# A minibinder on the helical face of an Actinomycetes transcriptional regulator

The binder covers a largely helical surface of its target, a transcriptional regulator from Actinomycetes. A helix near the target's N-terminus and another further along the chain present a mixture of aliphatic and polar side chains, bordered by loops. The binder, 84 residues long, lies against them mainly through its helix 2. All structures and binding effects here are predictions from modelled interfaces, not measurements.

Target sequence: MPRNRLAVHKARIERAVGRTRAAHAGEGYAVVRQALAEALEDEGAGRVVPQVVDHLAMQISTGRANDGGQQAP

Starting binder: SIHNITIELPMKSKLSDETVEAVKSRLRSSGLENISDQGILLVVFKIEAQRRELRRRYGSRPKGARIFITIDGGNVRVRAEPVN

Structure prediction before any mutation:
């Protein structure tokens, strides 16, 4: 099961997201973001840049794939 | 500068190492040769969010997704359309 660094990091992040979604899906963004940051540390994901944390926290908080912007005119 | 990349990916139930490598290769061949690992992961996670949304919306009907990636400096936007 040797994988490059990118795949290993992704898998750890996905486990953190799964835990956070199970516990906090649909909760306010700030709560979700804090919980995700803690889960990322617990999973040993290493340094995760803010843009990734922000995106994932928003996905968990809203339960949607969109970035939260309006799409229709 | 602004980069606009299009890639088609199958609707797999789980993200694979092949998908990560395909995205990395496509980004680099499109002029983003210096994109960081974290930048690649941001794109990958946004792709997965879009594929999940397509599955939620259309069930198992789509065979794949056409992914539109816009990268403007540090800002990454990803959209997807179903491919039948």

Each variant is compared with its parent, the best design up to that point. Mutations are always in the binder.

## The middle of helix 2

Phe45Met replaces a ring that rests on target Lys10, Ile13, Val52 and Leu56. The binder bearing it is predicted to engage the target far less tightly than the parent does. No reliable binding arrangement emerges. Methionine is hydrophobic too, but its thin, flexible chain probably cannot fill the space between the target helices as a ring does.

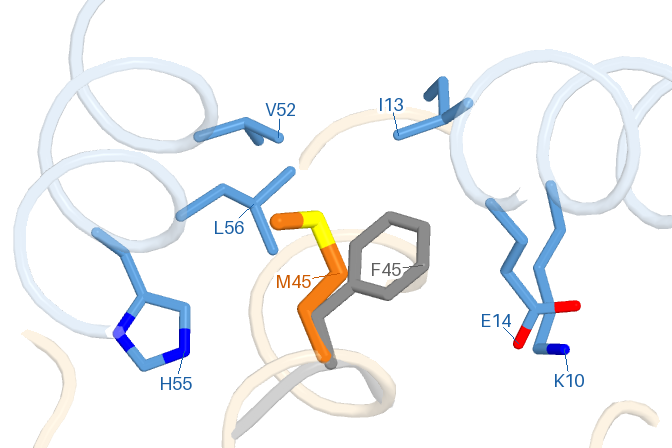
Phe45Met, laid onto the parent's pose, beside target Lys10, Ile13, Val52 and Leu56, with the old side chain gray, the new one orange and target residues blue. Each close-up shows one of several predicted models, with close polar atoms joined by dashes; the text follows the consensus of the predictions, so the two can differ.

Gln50Leu changes a residue that only grazes target Ala65. Predicted binding improves, and this variant becomes the parent. The leucine settles against Ala65, whose methyl group plausibly suits a hydrocarbon better than an amide. Binder Arg56 also comes near target Arg64, a pairing of like charges that is evidently tolerated.

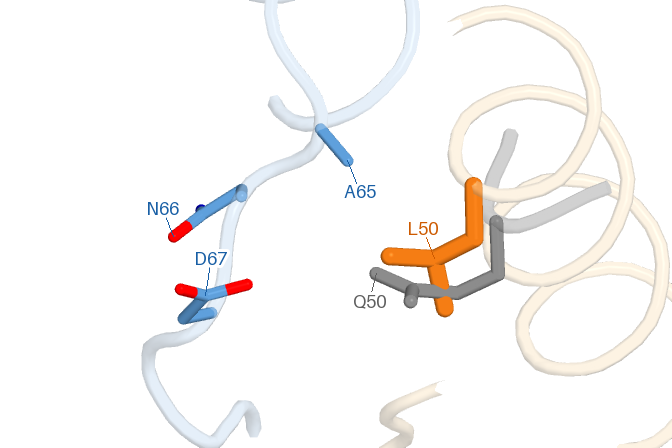
Gln50Leu near target Ala65, Asn66 and Asp67.

Lys46Gln alters a lysine that lies against target His55 and Gln70 and hydrogen bonds to the latter. The variant underperforms the parent by a wide predicted margin. Glutamine keeps His55 but loses Gln70, while binder Ser36 and Gln38 let go of target Pro73 and binder Ile40 leaves target Leu6. Lysine's reach or positive charge may be what matters.

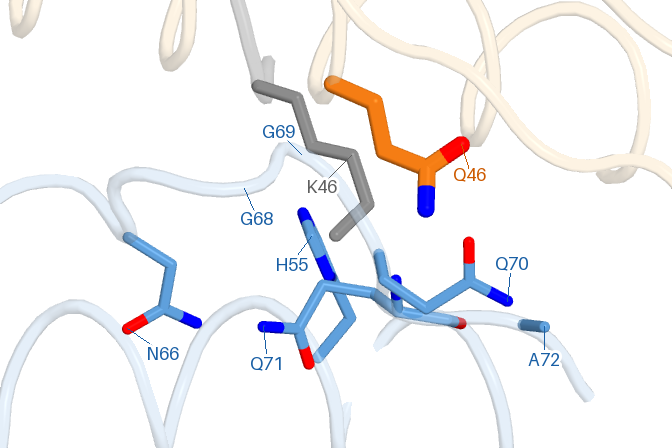
Lys46Gln with target His55, Asn66 and Gln70.

Phe45Gln puts an amide in place of the ring on target Lys10, Ile13, Val52 and Leu56, at a position whose backbone also hydrogen bonds to target His55. Introducing it sharply lowers predicted affinity. The model finds no convincing pose, probably because a polar group is costly to bury among these hydrocarbon surfaces.

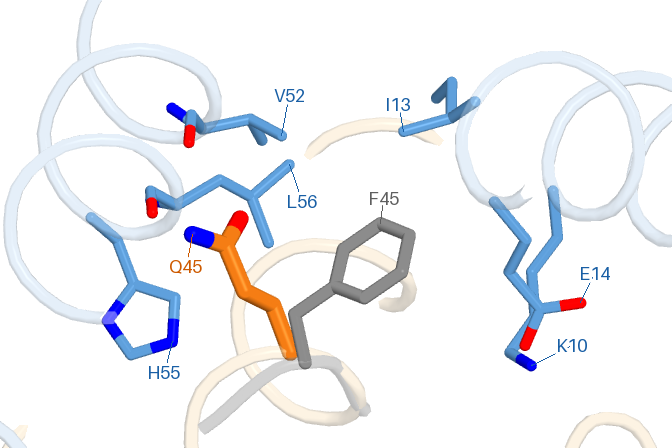
Phe45Gln, laid onto the parent's pose, among target Lys10, Ile13, Val52, His55 and Leu56.

## Neighbouring turns of helix 2

Gln38Ala trims a side chain that hydrogen bonds to the backbone of target Arg47 and Val49 and touches Val49 and Pro73. This binder is expected to hold the target much less tightly than the parent. Its placement becomes uncertain. A methyl group can neither reach the target loop nor form those bonds, which likely anchor this end of the helix.

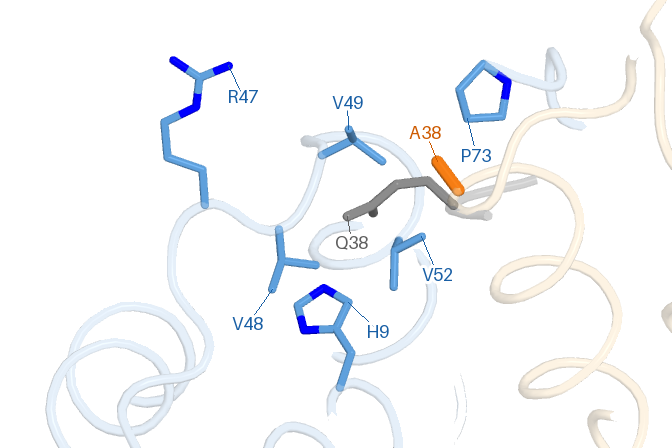
Gln38Ala by target Arg47, Val48, Val49 and Pro73.

Ala49Asn enlarges a small residue that sits against target Ala65. Modelled binding is greatly reduced. The binder shifts, the asparagine meets target Gln59 instead, and contacts from binder Ser36, Gln38 and Leu42 to the target's C-terminal tail disappear. The site may be too tight for a larger, polar group.

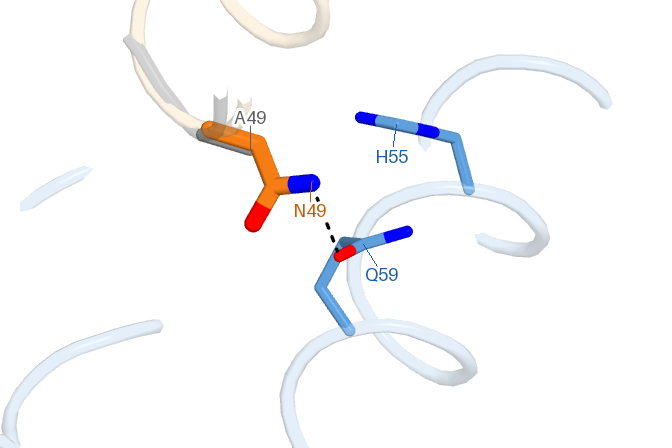
Ala49Asn, with the parent laid onto the new pose, near target His55 and Gln59.

Leu41Phe swaps a leucine nestled against target Leu6, His9 and Lys10 for an aromatic residue. In the prediction, the binder falls far short of the parent. No dependable pose is found, which suggests that the rigid ring does not fit where leucine meets the target's N-terminal helix.

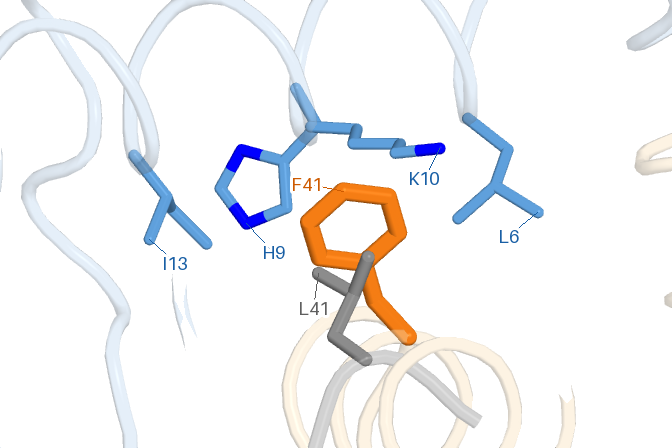
Leu41Phe against target Leu6, His9, Lys10 and Ile13.

Leu42Phe makes the same exchange next door, where leucine touches target Gln51, Val52 and Gln70. It lowers computed affinity steeply. The ring keeps these partners and adds target Pro73; binder Lys46 gains a hydrogen bond to the backbone of target Asn66, while binder Ser36 loses its bond to the Pro73 backbone. These contacts do not explain so large a drop, though a poor fit of the ring might.

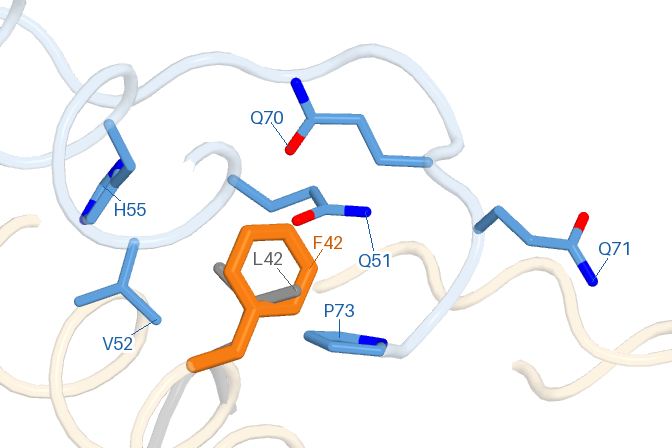
Leu42Phe with target Gln51, Val52, Gln70 and Pro73.

## Strand 3, helix 1 and a binder loop

Val76Trp lies in strand 3, where the valine touches target Ala72 and pairs backbone to backbone with target Gln70. The variant is predicted to engage the target less tightly than the parent. Tryptophan retains both interactions; binder Leu42 picks up target His55, and binder Ser36 loses its bond to target Pro73. The indole finds no new partner, but the cause of the decline is unclear.

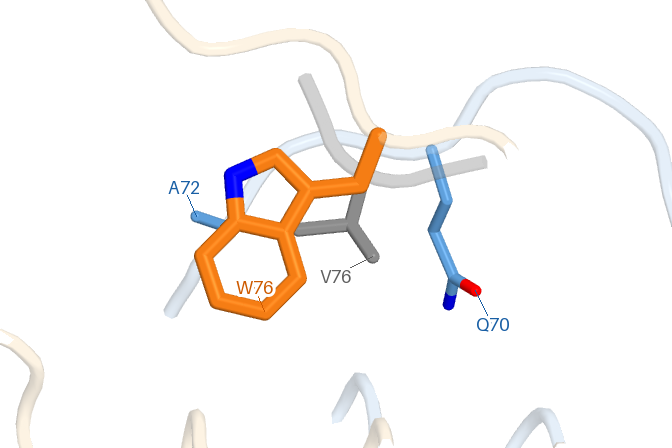
Val76Trp beside target Gln70 and Ala72.

Val20Ile adds a carbon to a helix 1 residue that leans on target Leu6 and Lys10. Predicted binding is essentially unchanged, so valine stays. Isoleucine also reaches target Ala7, and this edge of the interface seems to accept either branched side chain.

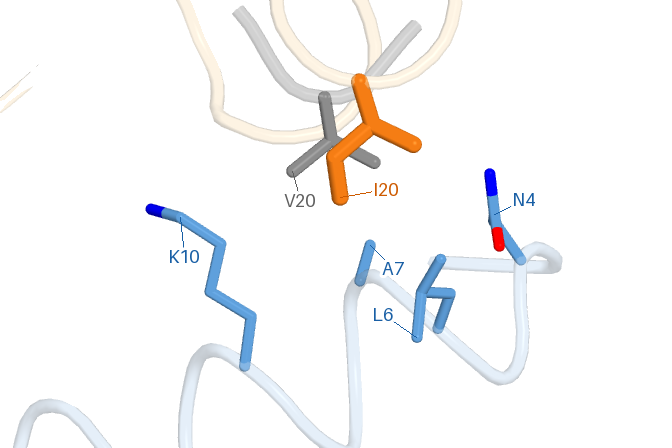
Val20Ile near target Leu6, Ala7 and Lys10.

Met11Asn changes a loop residue with no lasting contact to the target. The variant is predicted to outperform the parent and takes its place, carrying Gln50Leu along. Asparagine makes no lasting contact either, but the pose shifts, and binder Ser36, Gln38 and Leu42 release target Pro73 and Gln70. The benefit is presumably indirect, perhaps through the loop's shape. It also suggests that these tail contacts are dispensable, so losing them is a weak explanation for the earlier declines.

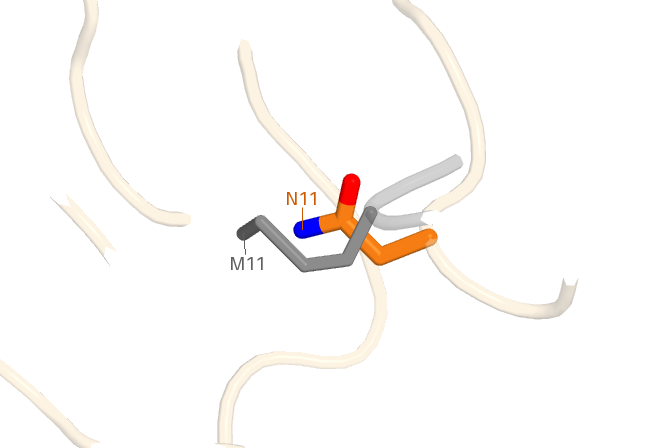
Met11Asn, with the parent laid onto the new pose and no target residue close enough to draw.

## The length of helix 2

Phe45Asn places a short amide where the ring covers target Lys10, Ile13, Val52 and Leu56 and the backbone bonds to target His55. Introducing it cuts predicted affinity drastically. As with methionine and glutamine, the binder has no well-defined pose. All three results point to a need for a broad hydrophobic side chain.

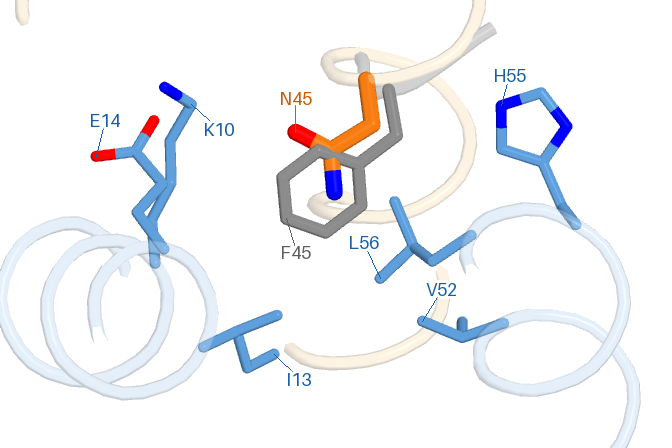
Phe45Asn, laid onto the parent's pose, facing target Lys10, Ile13, Val52 and Leu56.

Gln38Phe replaces a glutamine that now hydrogen bonds to target His9 as well as the Arg47 and Val49 backbone, and rests on His9, Val48 and Val49. The binder is expected to engage far less tightly than the parent. The model cannot place it with confidence. Small alanine and bulky phenylalanine fare alike, so the missing hydrogen bonds are the likeliest shared cause.

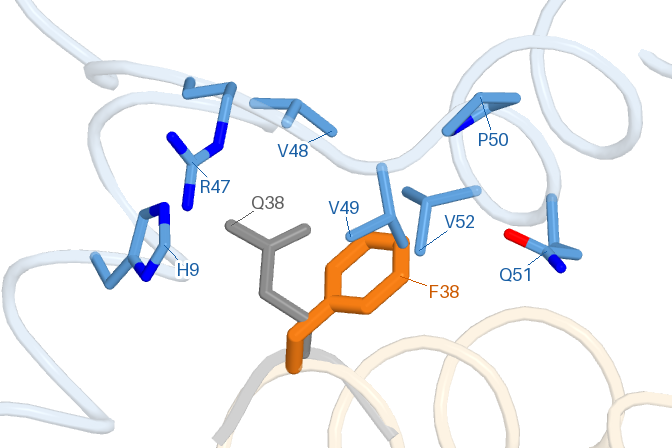
Gln38Phe, laid onto the parent's pose, by target His9, Arg47, Val48 and Val49.

Glu48Leu removes a carboxylate that forms a salt bridge with target Lys10 while lying near the like-charged target Glu14. Computed binding is much reduced. No trustworthy pose remains. The salt bridge apparently outweighs any repulsion, and it may hold Lys10 in place for the binder residues that lie against its aliphatic stem.

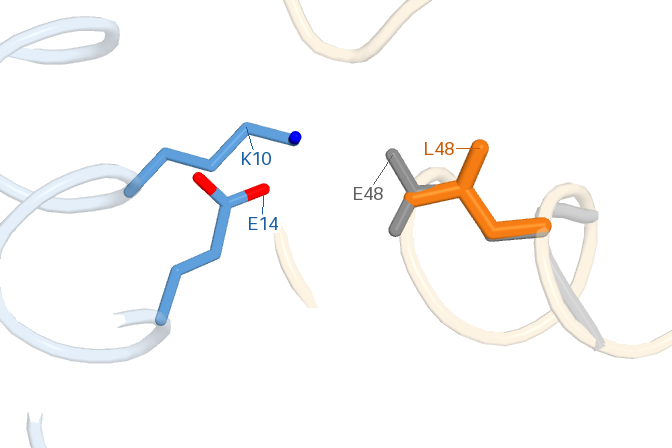
Glu48Leu, laid onto the parent's pose, with target Lys10 and Glu14.

Arg51Ile changes a helix 2 position that has no persistent partner on the target. This binder outperforms the parent in the prediction and becomes the new parent. Isoleucine has no persistent partner either, so contacts do not account for the gain. It might steady the binder's fold, or help by removing positive charge near a target surface rich in arginine and lysine.

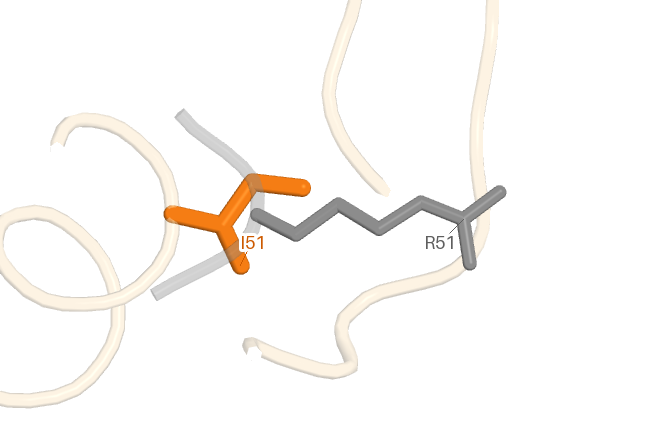
Arg51Ile, with no target residue near enough to be shown.

Leu42Val shortens the side chain resting on target Gln51 and Val52. Introducing it lowers modelled affinity greatly. Valine touches only Val52, and the loosening spreads: binder Phe45 loses its backbone bond to target His55, binder Lys46 leaves His55, and binder Ala49 leaves target Gln59. Leucine's length probably helps seat the whole helix.

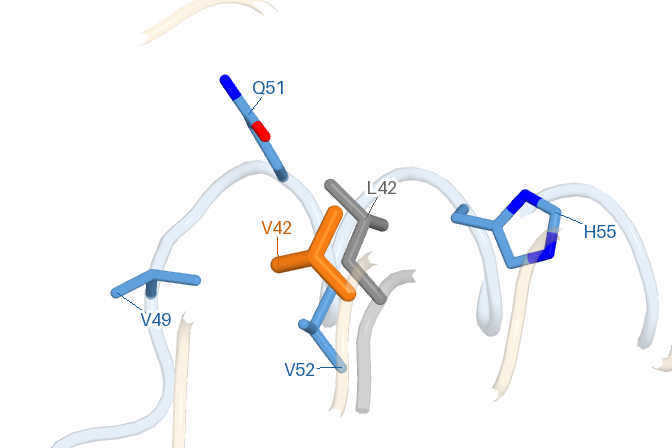
Leu42Val beside target Gln51, Val52 and His55.

Leu42Thr sets a small polar residue in leucine's place against target Gln51 and Val52. The variant is predicted to bind much less tightly than the parent. Threonine also keeps only Val52. Binder Ile40 gains target Leu6, but binder Gln38 and Arg52 lose their backbone partners, target Val49 and Arg64 respectively, and binder Ala49 leaves target Gln59. Taken with valine and phenylalanine, this suggests a site sensitive to leucine's particular size and shape.

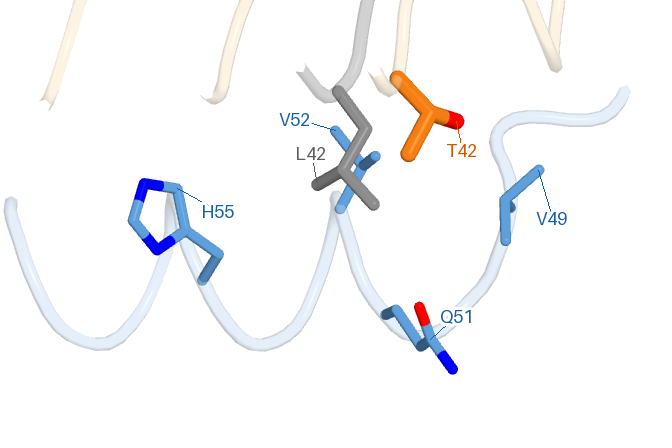
Leu42Thr beside target Val49, Gln51 and Val52.

Arg55Glu reverses the charge of a residue that just brushes target Asp67. Predicted binding stays about the same, and the parent is retained. Glutamate makes no steady contact, and binder Arg52 comes away from Asp67. This margin of the interface seems to contribute little.

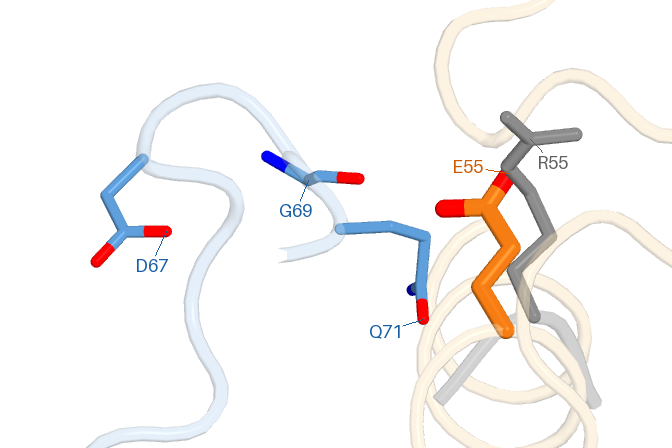
Arg55Glu near target Asp67, Gly69 and Gln71.

## The resulting complex

The best design carries Met11Asn + Gln50Leu + Arg51Ile. It is predicted to bind far better than the starting binder, with a confidently modelled interface.

Final binder: SIHNITIELPNKSKLSDETVEAVKSRLRSSGLENISDQGILLVVFKIEALIRELRRRYGSRPKGARIFITIDGGNVRVRAEPVN

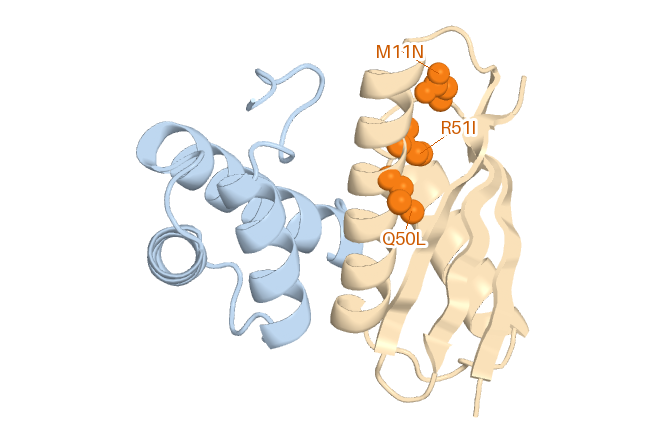
The whole final complex, with the target pale blue, the binder pale orange and the side chains that differ from the start as orange spheres.

## What the target wants from a binder

The predictions favor a helix that lays a broad hydrophobic ring, binder Phe45, across target Lys10, Ile13, Val52 and Leu56. Beside it they favor leucine at binder position 41, against target Leu6, His9 and Lys10, and at position 42, against target Gln51 and Val52.

Polar residues frame this core. Binder Gln38 hydrogen bonds to target His9 and the backbone of Arg47 and Val49, binder Glu48 pairs with target Lys10, and binder Lys46 lies along target His55. Binder position 49, facing target Gln59, appears to need a small side chain. The final model also pairs binder Lys14 with target Glu14, binder Arg52 with target Gln59 and binder Glu53 with target Arg64, though no variant tests these.

The predictions disfavor thinner or polar replacements for Phe45, phenylalanine at positions 41 and 42, shorter branched residues at 42, and giving up the polar groups of Gln38, Lys46 or Glu48. Extra contact alone is no guide, especially with the target's tail. The modelled gains come from outside the core: leucine at binder position 50, and asparagine at 11 and isoleucine at 51, which appear to act indirectly.